Tuning an antibody against the chaperone SycN

SycN is a chaperone protein from Yersinia enterocolitica serotype O:8 / biotype 1B. The site in question is mostly helical and mixes hydrophobic patches with histidines and charged side chains.

The target sequence: MSWIEPIISHFCQDLGVPTSSPLSPLIQLEMAQSGTLQLEQHGATLTLWLARSLAWHRCEDAMVKALTLTAAQKSGTLPLRAGWLGESQLVLFVSLDERSLTLPLLHQAFEQLLRLQQEVLAP

The starting antibody Fv: VH: QVQLVQSGAEVKKPGASVKVSCKAFGYTSTYSLSHWVRQAPGQGLEWVGWIYLKLDLTNYAQKFQGRVTMTRDTSISTAYMELSRLRSDDTAVYYCARSDLLKENLGGFEYWGQGTMVTVSS VL: DIQMTQSPSSVSASVGDRVTIACRASQSIYNFFNWYQQRPGKAPQLLIYAADKLESGVPSRFSGSGSGTDFTLTINSLQPEDFATYYCQQTLYYPYTFGGGTKLEIK

Computed backbone of the complex, before any changes:
């Protein structure tokens, strides 16, 4: 536990969220415009979950876009995935190997999830 | 090649505020952090905080929390630092500096402005 | 706050000498560590980032080593332009902190 904890804590502080020691295996960060970011440690994997509730009339278009964009992922991007919780919550996520985790990789993952969310929700 | 150009020297009285600007010329990363670092005469370097130019996020050293405000105007590639309720021990050269959020260790301050002398005296 | 302790605080050396400057962090900062050079009247300039990586445009006579708490800057074959003050910095824990500096002077 360990060597990764200061890196995760730094990342959380970069996002304006205070942390305590020891870190919880599941950390939740609320964002005003992008929904909820969760960081989940499980085994040798850290998964970033970005979840946002959508108005019902946006869900069908968002579902089509999310499936299209994640199926077409390009070289040089992280393998982002999309899913849904219930009827209206779009969930975008990516899993990272803890053994090669770096602070830039965390920021890259977060920025790519945000960009994907913006693309999914664009008119 | 990136160049950071800061606003000119300021002389202030205790209790006043100062706002220093830092304009970037040349290509800068969209993932740039704009840091502010100060150096009192004959002293070492002290980190004040940063602003992330892409998003409206800031991080201030606790010592300055409540007195410092960092802003940016991306349309003119300019970052600002405002320090309020000035006192004589705020007399220093204030530097802006840039790092890249996606570069290893986040903290290599690759580009620096020329510095702005702020003098606080009664 | 993480204390960064540089030693020596000053050193006198001649052109051509090999100089070593040390920096110690009060707790492990892994490789979240940088070296800067500041010439008199000038802004600092980045020399080394991530403990041992040379910044673009910095001469190869500069090198950095260490991780955790103990870090070293080495200058091989000292040149006239290397007479300056050198600062270490950690960037793992907020607030970011610098060492007190090492002034390198002509003997």
């Amino acid at each position: 536990m360990s060597w990764i904890e200061p890196i995760i804590s730094h990342f959380c502080q970069d996002l304006g969220v205070p942390t305590s020691s020891p870190l919880s295996p599941l950390i939740q960060l609320e964002m005003a415009q992008s929904g909820t970011l969760q960081l989940e440690q499980h085994g040798a994997t850290l998964t970033l979950w970005l979840a946002r509730s959508l108005a019902w009339h946006r869900c069908e278009d968002a579902m089509v876009k999310a499936l299209t964009l994640t199926a077409a992922q390009k070289s040089g991007t992280l393998p982002l995935r999309a899913g849904w919780l219930g009827e209206s919550q779009l969930v975008l996520f990516v899993s990272l190997d803890e053994r090669s985790l770096t602070l830039p990789l965390l920021h890259q993952a977060f920025e790519q999830l945000l960009r994907l969310q913006q693309e999914v929700l664009a008119p | 090649q990136v160049q950071l150009v800061q606003s000119g020297a300021e002389v202030k009285k205790p209790g006043a505020s100062v706002k220093v600007s830092c304009k970037a010329f040349g290509y800068t990363s969209t993932y740039s952090l704009s840091h502010w670092v100060r150096q009192a005469p004959g002293q070492g370097l002290e980190w004040v905080g940063w602003i992330y130019l892409k998003l409206d996020l800031t991080n201030y050293a606790q010592k300055f929390q409540g007195r410092v405000t960092m802003t940016r105007d991306t349309s003119i590639s300019t970052a600002y630092m405002e320090l309020s309720r000035l006192r004589s021990d705020d007399t220093a050269v204030y530097y802006c500096a840039r790092s890249d959020l996606l570069k290893e260790n986040l903290g290599g301050f690759e580009y620096w402005g020329q510095g702005t002398m702020v003098t606080v005296s009664s | 706050d993480i204390q960064m302790t540089q030693s020596p605080s000053s050193v006198s050396a001649s052109v051509g000498d090999r100089v070593t400057i040390a920096c110690r962090a009060s707790q492990s900062i892994y490789n979240f560590f940088n070296w800067y050079q500041q010439r008199p009247g000038k802004a600092p300039q980045l020399l080394i980032y991530a403990a041992d990586k040379l910044e673009s445009g910095v001469p190869s006579r500069f090198s950095g080593s260490g991780s955790g708490t103990d870090f070293t800057l080495t200058i091989n074959s000292l040149q006239p332009e290397d007479f300056a003050t050198y600062y270490c910095q950690q960037t793992l824990y907020y607030p970011y902190t610098f060492g007190g500096g090492t002034k390198l002077e002509i003997k």

Numbering runs sequentially along each chain. Binder residues are marked VH or VL, and all others belong to SycN. At the start, VL sits mainly over target P6, I7 and H10, VH covers H107, Q108 and E111, and both reach D14. All structures and binding changes here are computed predictions, not lab measurements.

1. If the binder carried L to A at VH position 106 and F to W at VL position 32, would predicted binding strengthen? VH L106 rests on target L103 and H107, and VL F32 on target I7 and L103. No, it would weaken sharply. No reliable pose emerges, perhaps because two neighbours of target L103 change at once.

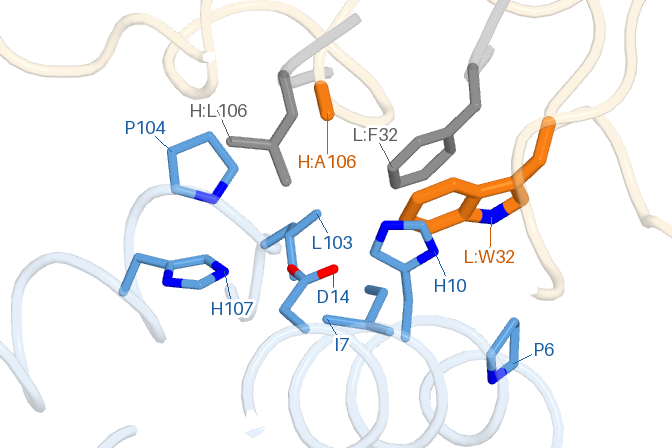
Replacements VL W32 and VH A106 near target I7, L103 and H107, with old side chains gray, new ones orange and target residues blue. Dashes in these pictures mark polar contacts in a single prediction; the discussion ignores those that don't recur across predictions.

2. Does G to T at VH position 107, with F to W at VL position 32, affect predicted binding? The glycine has no lasting contact, while the phenylalanine meets target I7 and L103. It seems to: binding weakens greatly. The binder's placement is uncertain, so contacts cannot explain the loss.

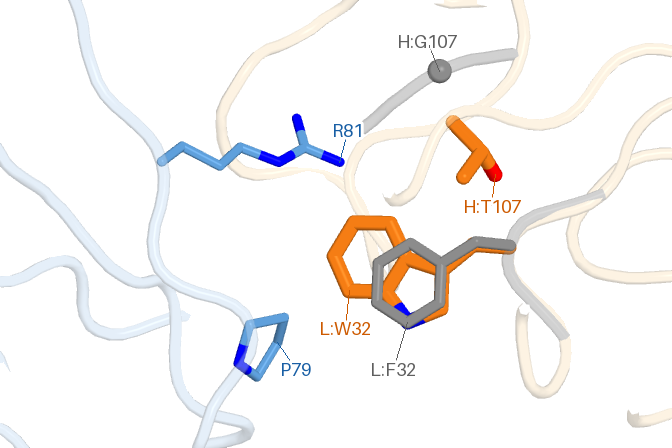
VL W32 and VH T107 with target P79 and R81, the earlier binder superimposed.

3. Do L to K at VH position 57 and K to L at VH position 103 reduce predicted affinity? The old leucine grazes target D14 and L15, and the old lysine grazes P104. Yes, severely. No dependable pose remains, suggesting that even lightly engaged positions can matter.

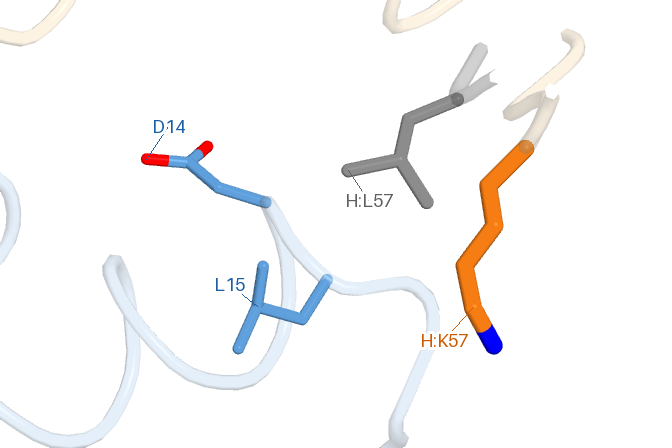
Replacement VH K57 with target D14 and L15.

4. Weaker or stronger: the binder with K to I at VH position 103 and L to H at VH position 106? The lysine brushes target P104, and the leucine lies against L103 and H107. Much weaker, by prediction. The pose is unresolved, though polar histidine may suit that partly greasy patch poorly.

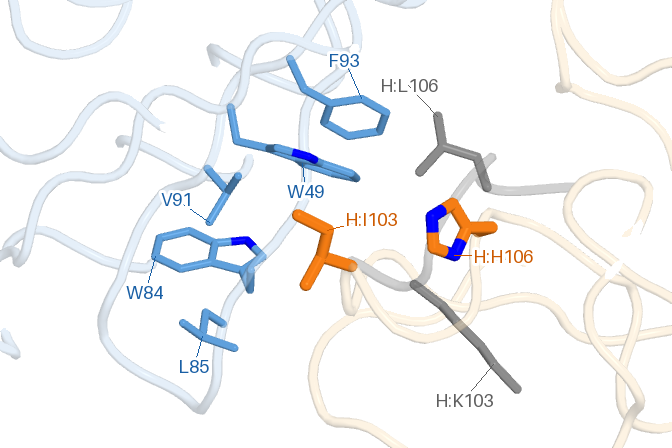
VH I103 and VH H106 with target W49, W84 and F93, the earlier binder superimposed.

5. Would predicted binding strengthen with L to A at VH position 106, F to W at VL position 32 and Y to S at VL position 93? Between them, the original residues cover target P6, I7, L103 and H107. No, it would fall steeply. As with the first mutant, no trustworthy pose appears, and adding serine brings no rescue.

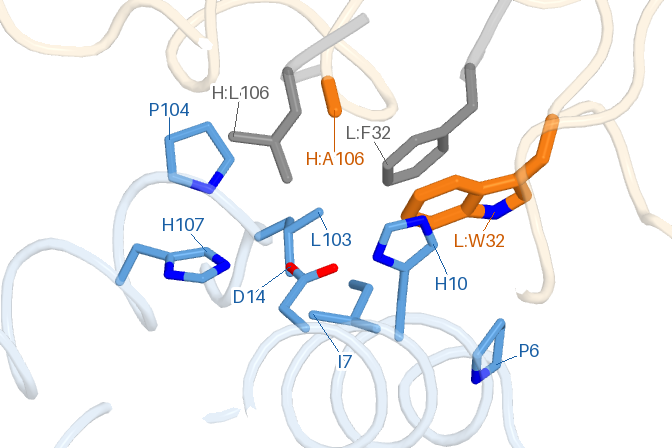
VL W32 and VH A106 with target P6, I7, L103 and H107.

6. Does L to M at VH position 106, with Y to H at VL position 93, affect modelled binding? The leucine contacts target L103 and H107, and the tyrosine contacts P6. It seems to: binding is far weaker. These fairly conservative replacements leave no clear pose from which to read a cause.

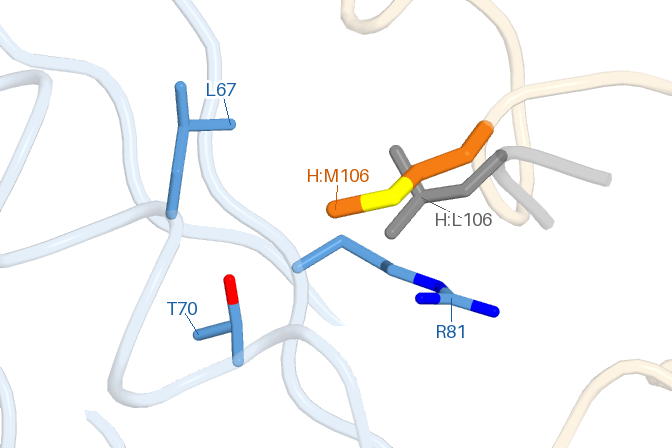
VH M106 with target L67, T70 and R81, the earlier binder superimposed.

7. Do Y to E at VL position 94 and Y to N at VL position 96 reduce predicted affinity? Both rings press on target H10. VL Y94 also lies against target Q13 and D14 and hydrogen-bonds to H10 and D14. Yes, drastically. The pose becomes uncertain, plausibly because H10 loses its aromatic cover and glutamate repels D14.

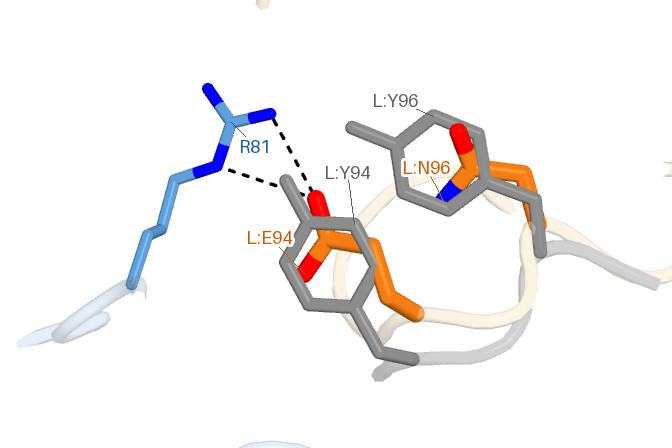
VL E94 and VL N96 with target R81, the earlier binder superimposed.

8. Weaker or stronger: K to E at VH position 54 with L to Y at VH position 57? The lysine forms a salt bridge with target E111 but sits near positive R115, while the leucine skims D14 and L15. Weaker, in the model. The binder docks differently, with the tyrosine on target T68 and the glutamate lacking a steady partner. Losing the salt bridge may contribute.

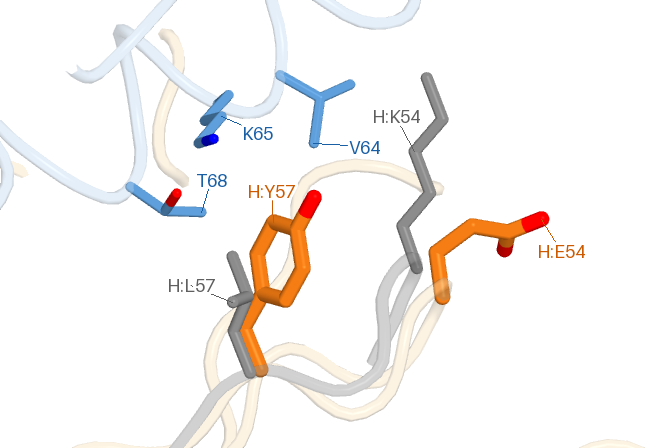
VH Y57 and VH E54 with target V64, K65 and T68, the earlier binder superimposed.

9. If the binder carried K to S at VH position 103 and L to A at VH position 106, would predicted binding strengthen? The lysine just reaches target P104, and the leucine covers L103 and H107. No, it would stay about the same, so the start remains the working design. Alanine settles on target P104, serine has no steady contact, and VL Y30 loses its hydrogen bond to the target's W3 backbone. The leucine's bulk seems dispensable here.

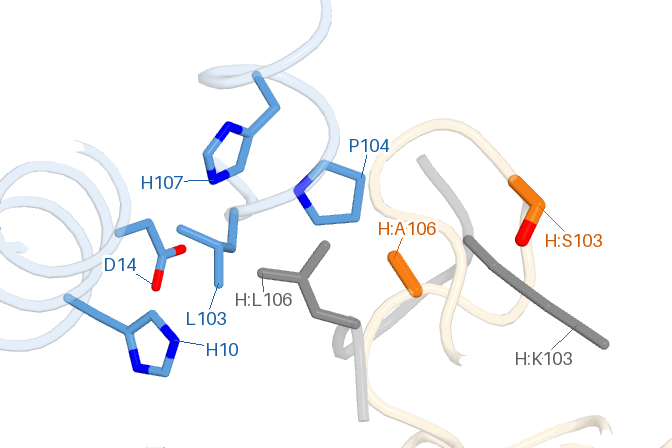
VH A106 and VH S103 with target L103, P104 and H107.

10. Does L to Y at VH position 55, with K to V at VH position 103, affect predicted binding? The leucine lightly touches target E111 and L114, as the lysine does P104. It seems to: binding weakens. The binder shifts, putting tyrosine on target E60 and V64. Valine nestles among target W49, G83, W84, L85 and V91, with a backbone hydrogen bond to W84. The new side chains may favor a competing patch.

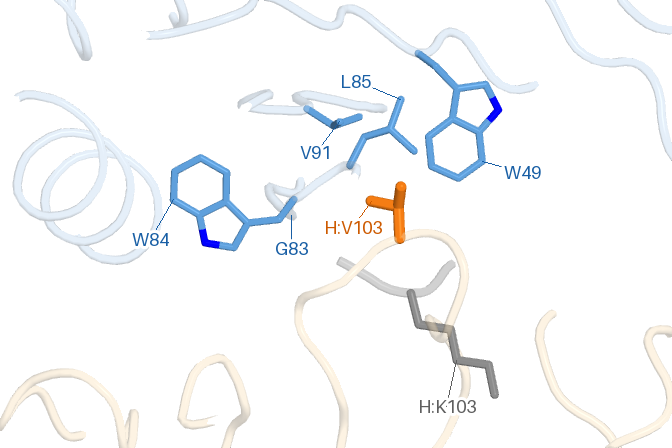
VH V103 with target W49, W84 and L85, the earlier binder superimposed.

11. Do Y to H at VH position 52 and K to Y at VH position 54 reduce predicted affinity? The old tyrosine touches and hydrogen-bonds to target E111, and the lysine pairs with E111 close to R115. No, they raise it greatly, and this mutant becomes the working design. VH Y54 lies against target R115 and hydrogen-bonds to Q118, while VH H52 only grazes target D14. VH T30 and VH Y31 gain hydrogen bonds to target R115 and H107 respectively, though VH L106 leaves target L103 and VL Y30 loses its bond to target W3. Trading charge repulsion for aromatic packing probably helps, but neither replacement is tested alone.

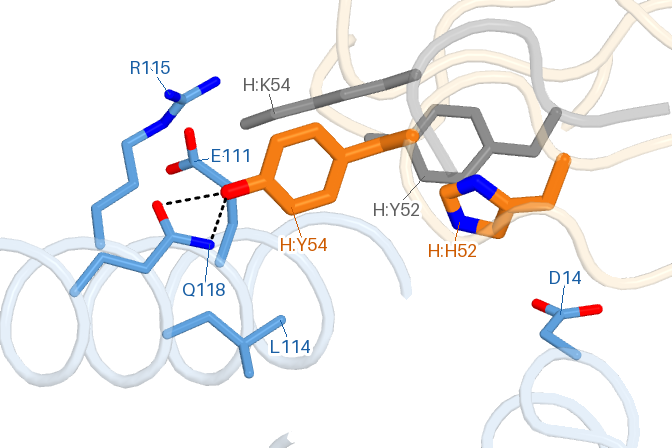
VH Y54 and VH H52 with target D14, E111, R115 and Q118.

12. Weaker or stronger: N to T at VH position 59 with L to T at VH position 101? The asparagine now skims target Q13, and the leucine rests on H107. Far weaker, by prediction. No convincing pose forms, possibly because short, polar threonine cannot cover H107 as leucine does.

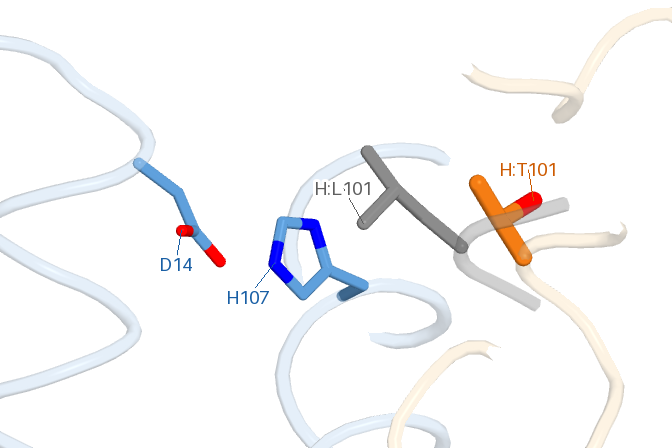
Replacement VH T101 with target D14 and H107.

13. Would predicted binding strengthen with L to I at VH position 57, L to A at VH position 106 and Y to S at VL position 93? The leucines sit on target L15 and P104 respectively, and the tyrosine brushes P6 and H10. No, it would hardly change, and none is kept. Isoleucine holds target L15, alanine grazes P104 and serine grazes Q13. Gains and losses elsewhere may cancel: VH Y31 reaches target F110, for instance, while VH Y54 slips off target R115.

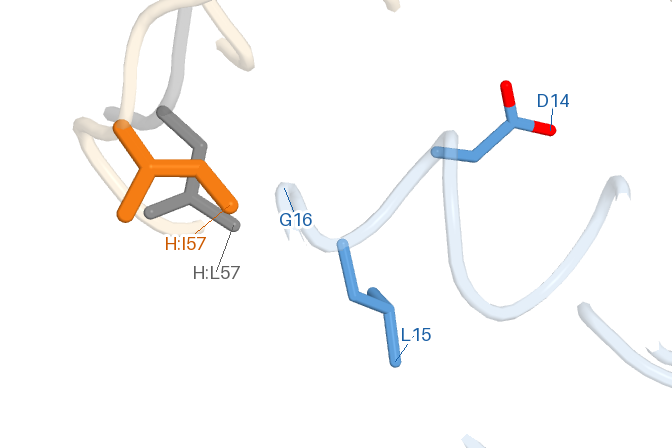
Replacement VH I57 with target D14, L15 and G16.

14. Do T to D at VH position 30, T to S at VL position 91 and Y to S at VL position 93 affect predicted binding? VH T30 hydrogen-bonds to target R115. Both VL residues graze target H10, and the tyrosine also grazes P6. They seem to: binding improves, and all three join the working design. VH D30 forms a salt bridge with target R115, the VL S91 backbone hydrogen-bonds to target H10, and VL S93 skims target Q13. Elsewhere, packing grows at target D14, G16 and F110 and recedes at P6, L103 and P104. The charge pair is a plausible contributor, though its share is unknown.

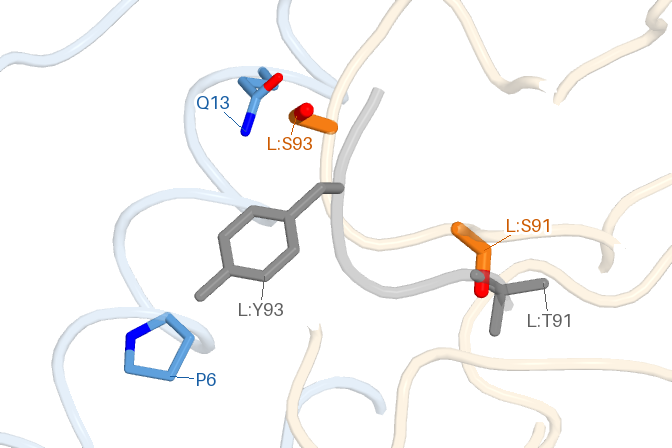
VL S93 and VL S91 with target P6 and Q13.

15. Do L to Q at VH position 101, K to I at VH position 103 and F to V at VL position 32 reduce predicted affinity? The leucine spans target D14 and H107, the lysine brushes P104, and the phenylalanine now covers P6 and H10. Yes, heavily. The pose is unreliable, but this second loss with a polar residue at VH position 101 suggests that spot prefers a hydrophobic one.

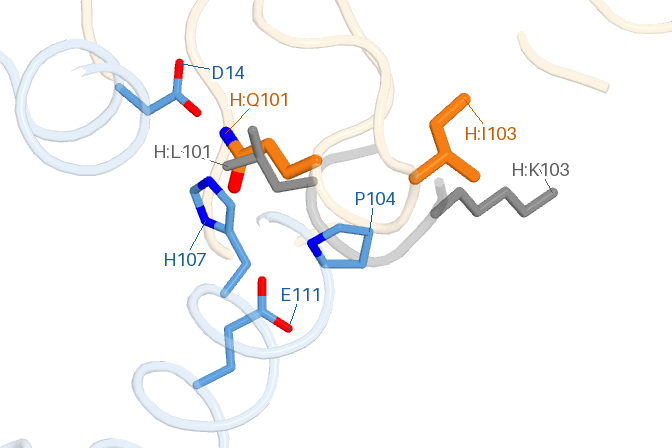
VH Q101 and VH I103 with target D14, P104 and H107.

16. Weaker or stronger: L to I at VH position 57 with F to W at VL position 32? The leucine meets target L15, and the phenylalanine meets P6 and H10. Slightly stronger in the model, and both enter the working design. Isoleucine keeps target L15 and tryptophan spans P6, I7, H10 and L103, while VH L102 loses contact with target E111. The larger ring may fill this patch better, but it also appears in three much poorer mutants, so any benefit likely depends on its surroundings.

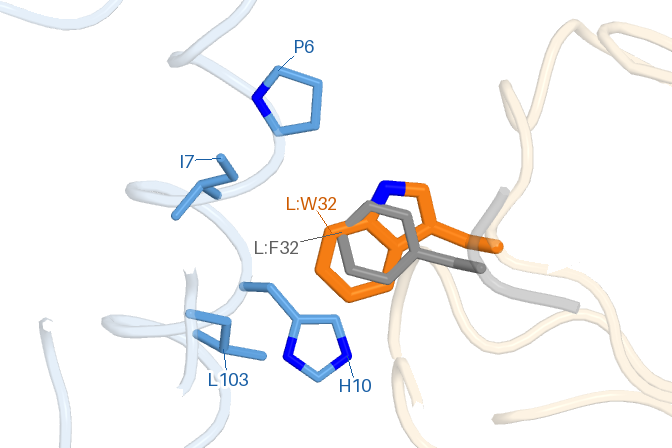
Replacement VL W32 with target P6, I7, H10 and L103.

17. If the binder carried L to M at VH position 55 and I to H at VH position 57, would predicted binding strengthen? The leucine rests on target L114, and the isoleucine on L15. No, it would weaken instead. Methionine reaches target M31 and F110, and histidine hydrogen-bonds to the L15 backbone. However, VH D30 loses its salt bridge and VH Y54 its packing with target R115, and VH L33 leaves target D14. Those losses probably outweigh the gains.

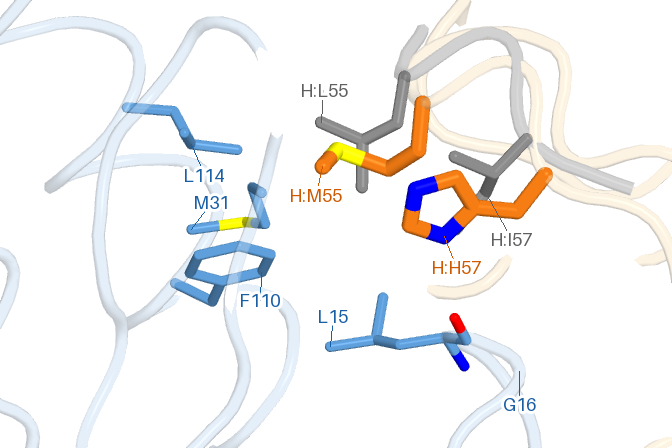
VH M55 and VH H57 with target L15, M31, F110 and L114.

The best design overall is mutant 16, predicted to bind far better than the start, with a confidently modelled interface. It carries D30, H52, Y54 and I57 in VH, and W32, S91 and S93 in VL.

Its sequence: VH: QVQLVQSGAEVKKPGASVKVSCKAFGYTSDYSLSHWVRQAPGQGLEWVGWIHLYLDITNYAQKFQGRVTMTRDTSISTAYMELSRLRSDDTAVYYCARSDLLKENLGGFEYWGQGTMVTVSS VL: DIQMTQSPSSVSASVGDRVTIACRASQSIYNWFNWYQQRPGKAPQLLIYAADKLESGVPSRFSGSGSGTDFTLTINSLQPEDFATYYCQQSLSYPYTFGGGTKLEIK

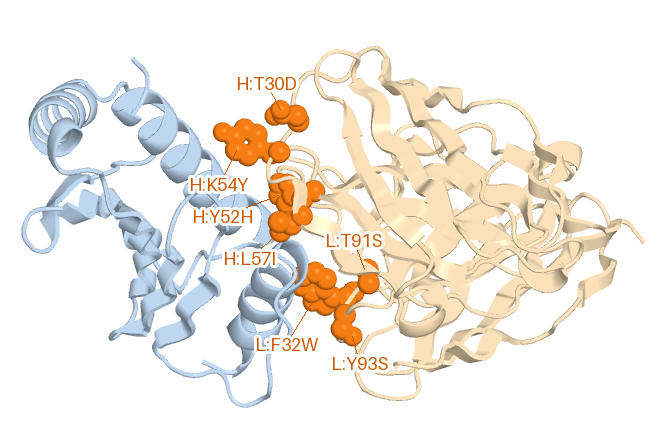
The final complex, with SycN pale blue, the binder pale orange and side chains that differ from the start as orange spheres.

The predictions favor a binder that meets target R115 with an acid at VH position 30 and a tyrosine at VH position 54, whose hydroxyl can also reach target Q118. Around target H10 they favor aromatic rings: VL Y94, which also hydrogen-bonds to target D14, VL Y96, and phenylalanine or, in a suitable background, tryptophan at VL position 32. Target H107 takes packing from VH Y31, VH L101 and VH L102. Hydrophobic VH W50 and VH I57 cover target L15, and VH L55 covers target L114.

Small side chains can be tolerated at VH position 106 and VL position 93, depending on what accompanies them. The predictions disfavor polar residues at VH position 101, lysine or rings at VH position 57, hydrophobic replacements at VH position 103, and removing the tyrosine pair beside target H10. Every mutant combines replacements, so these preferences for single positions remain inferences.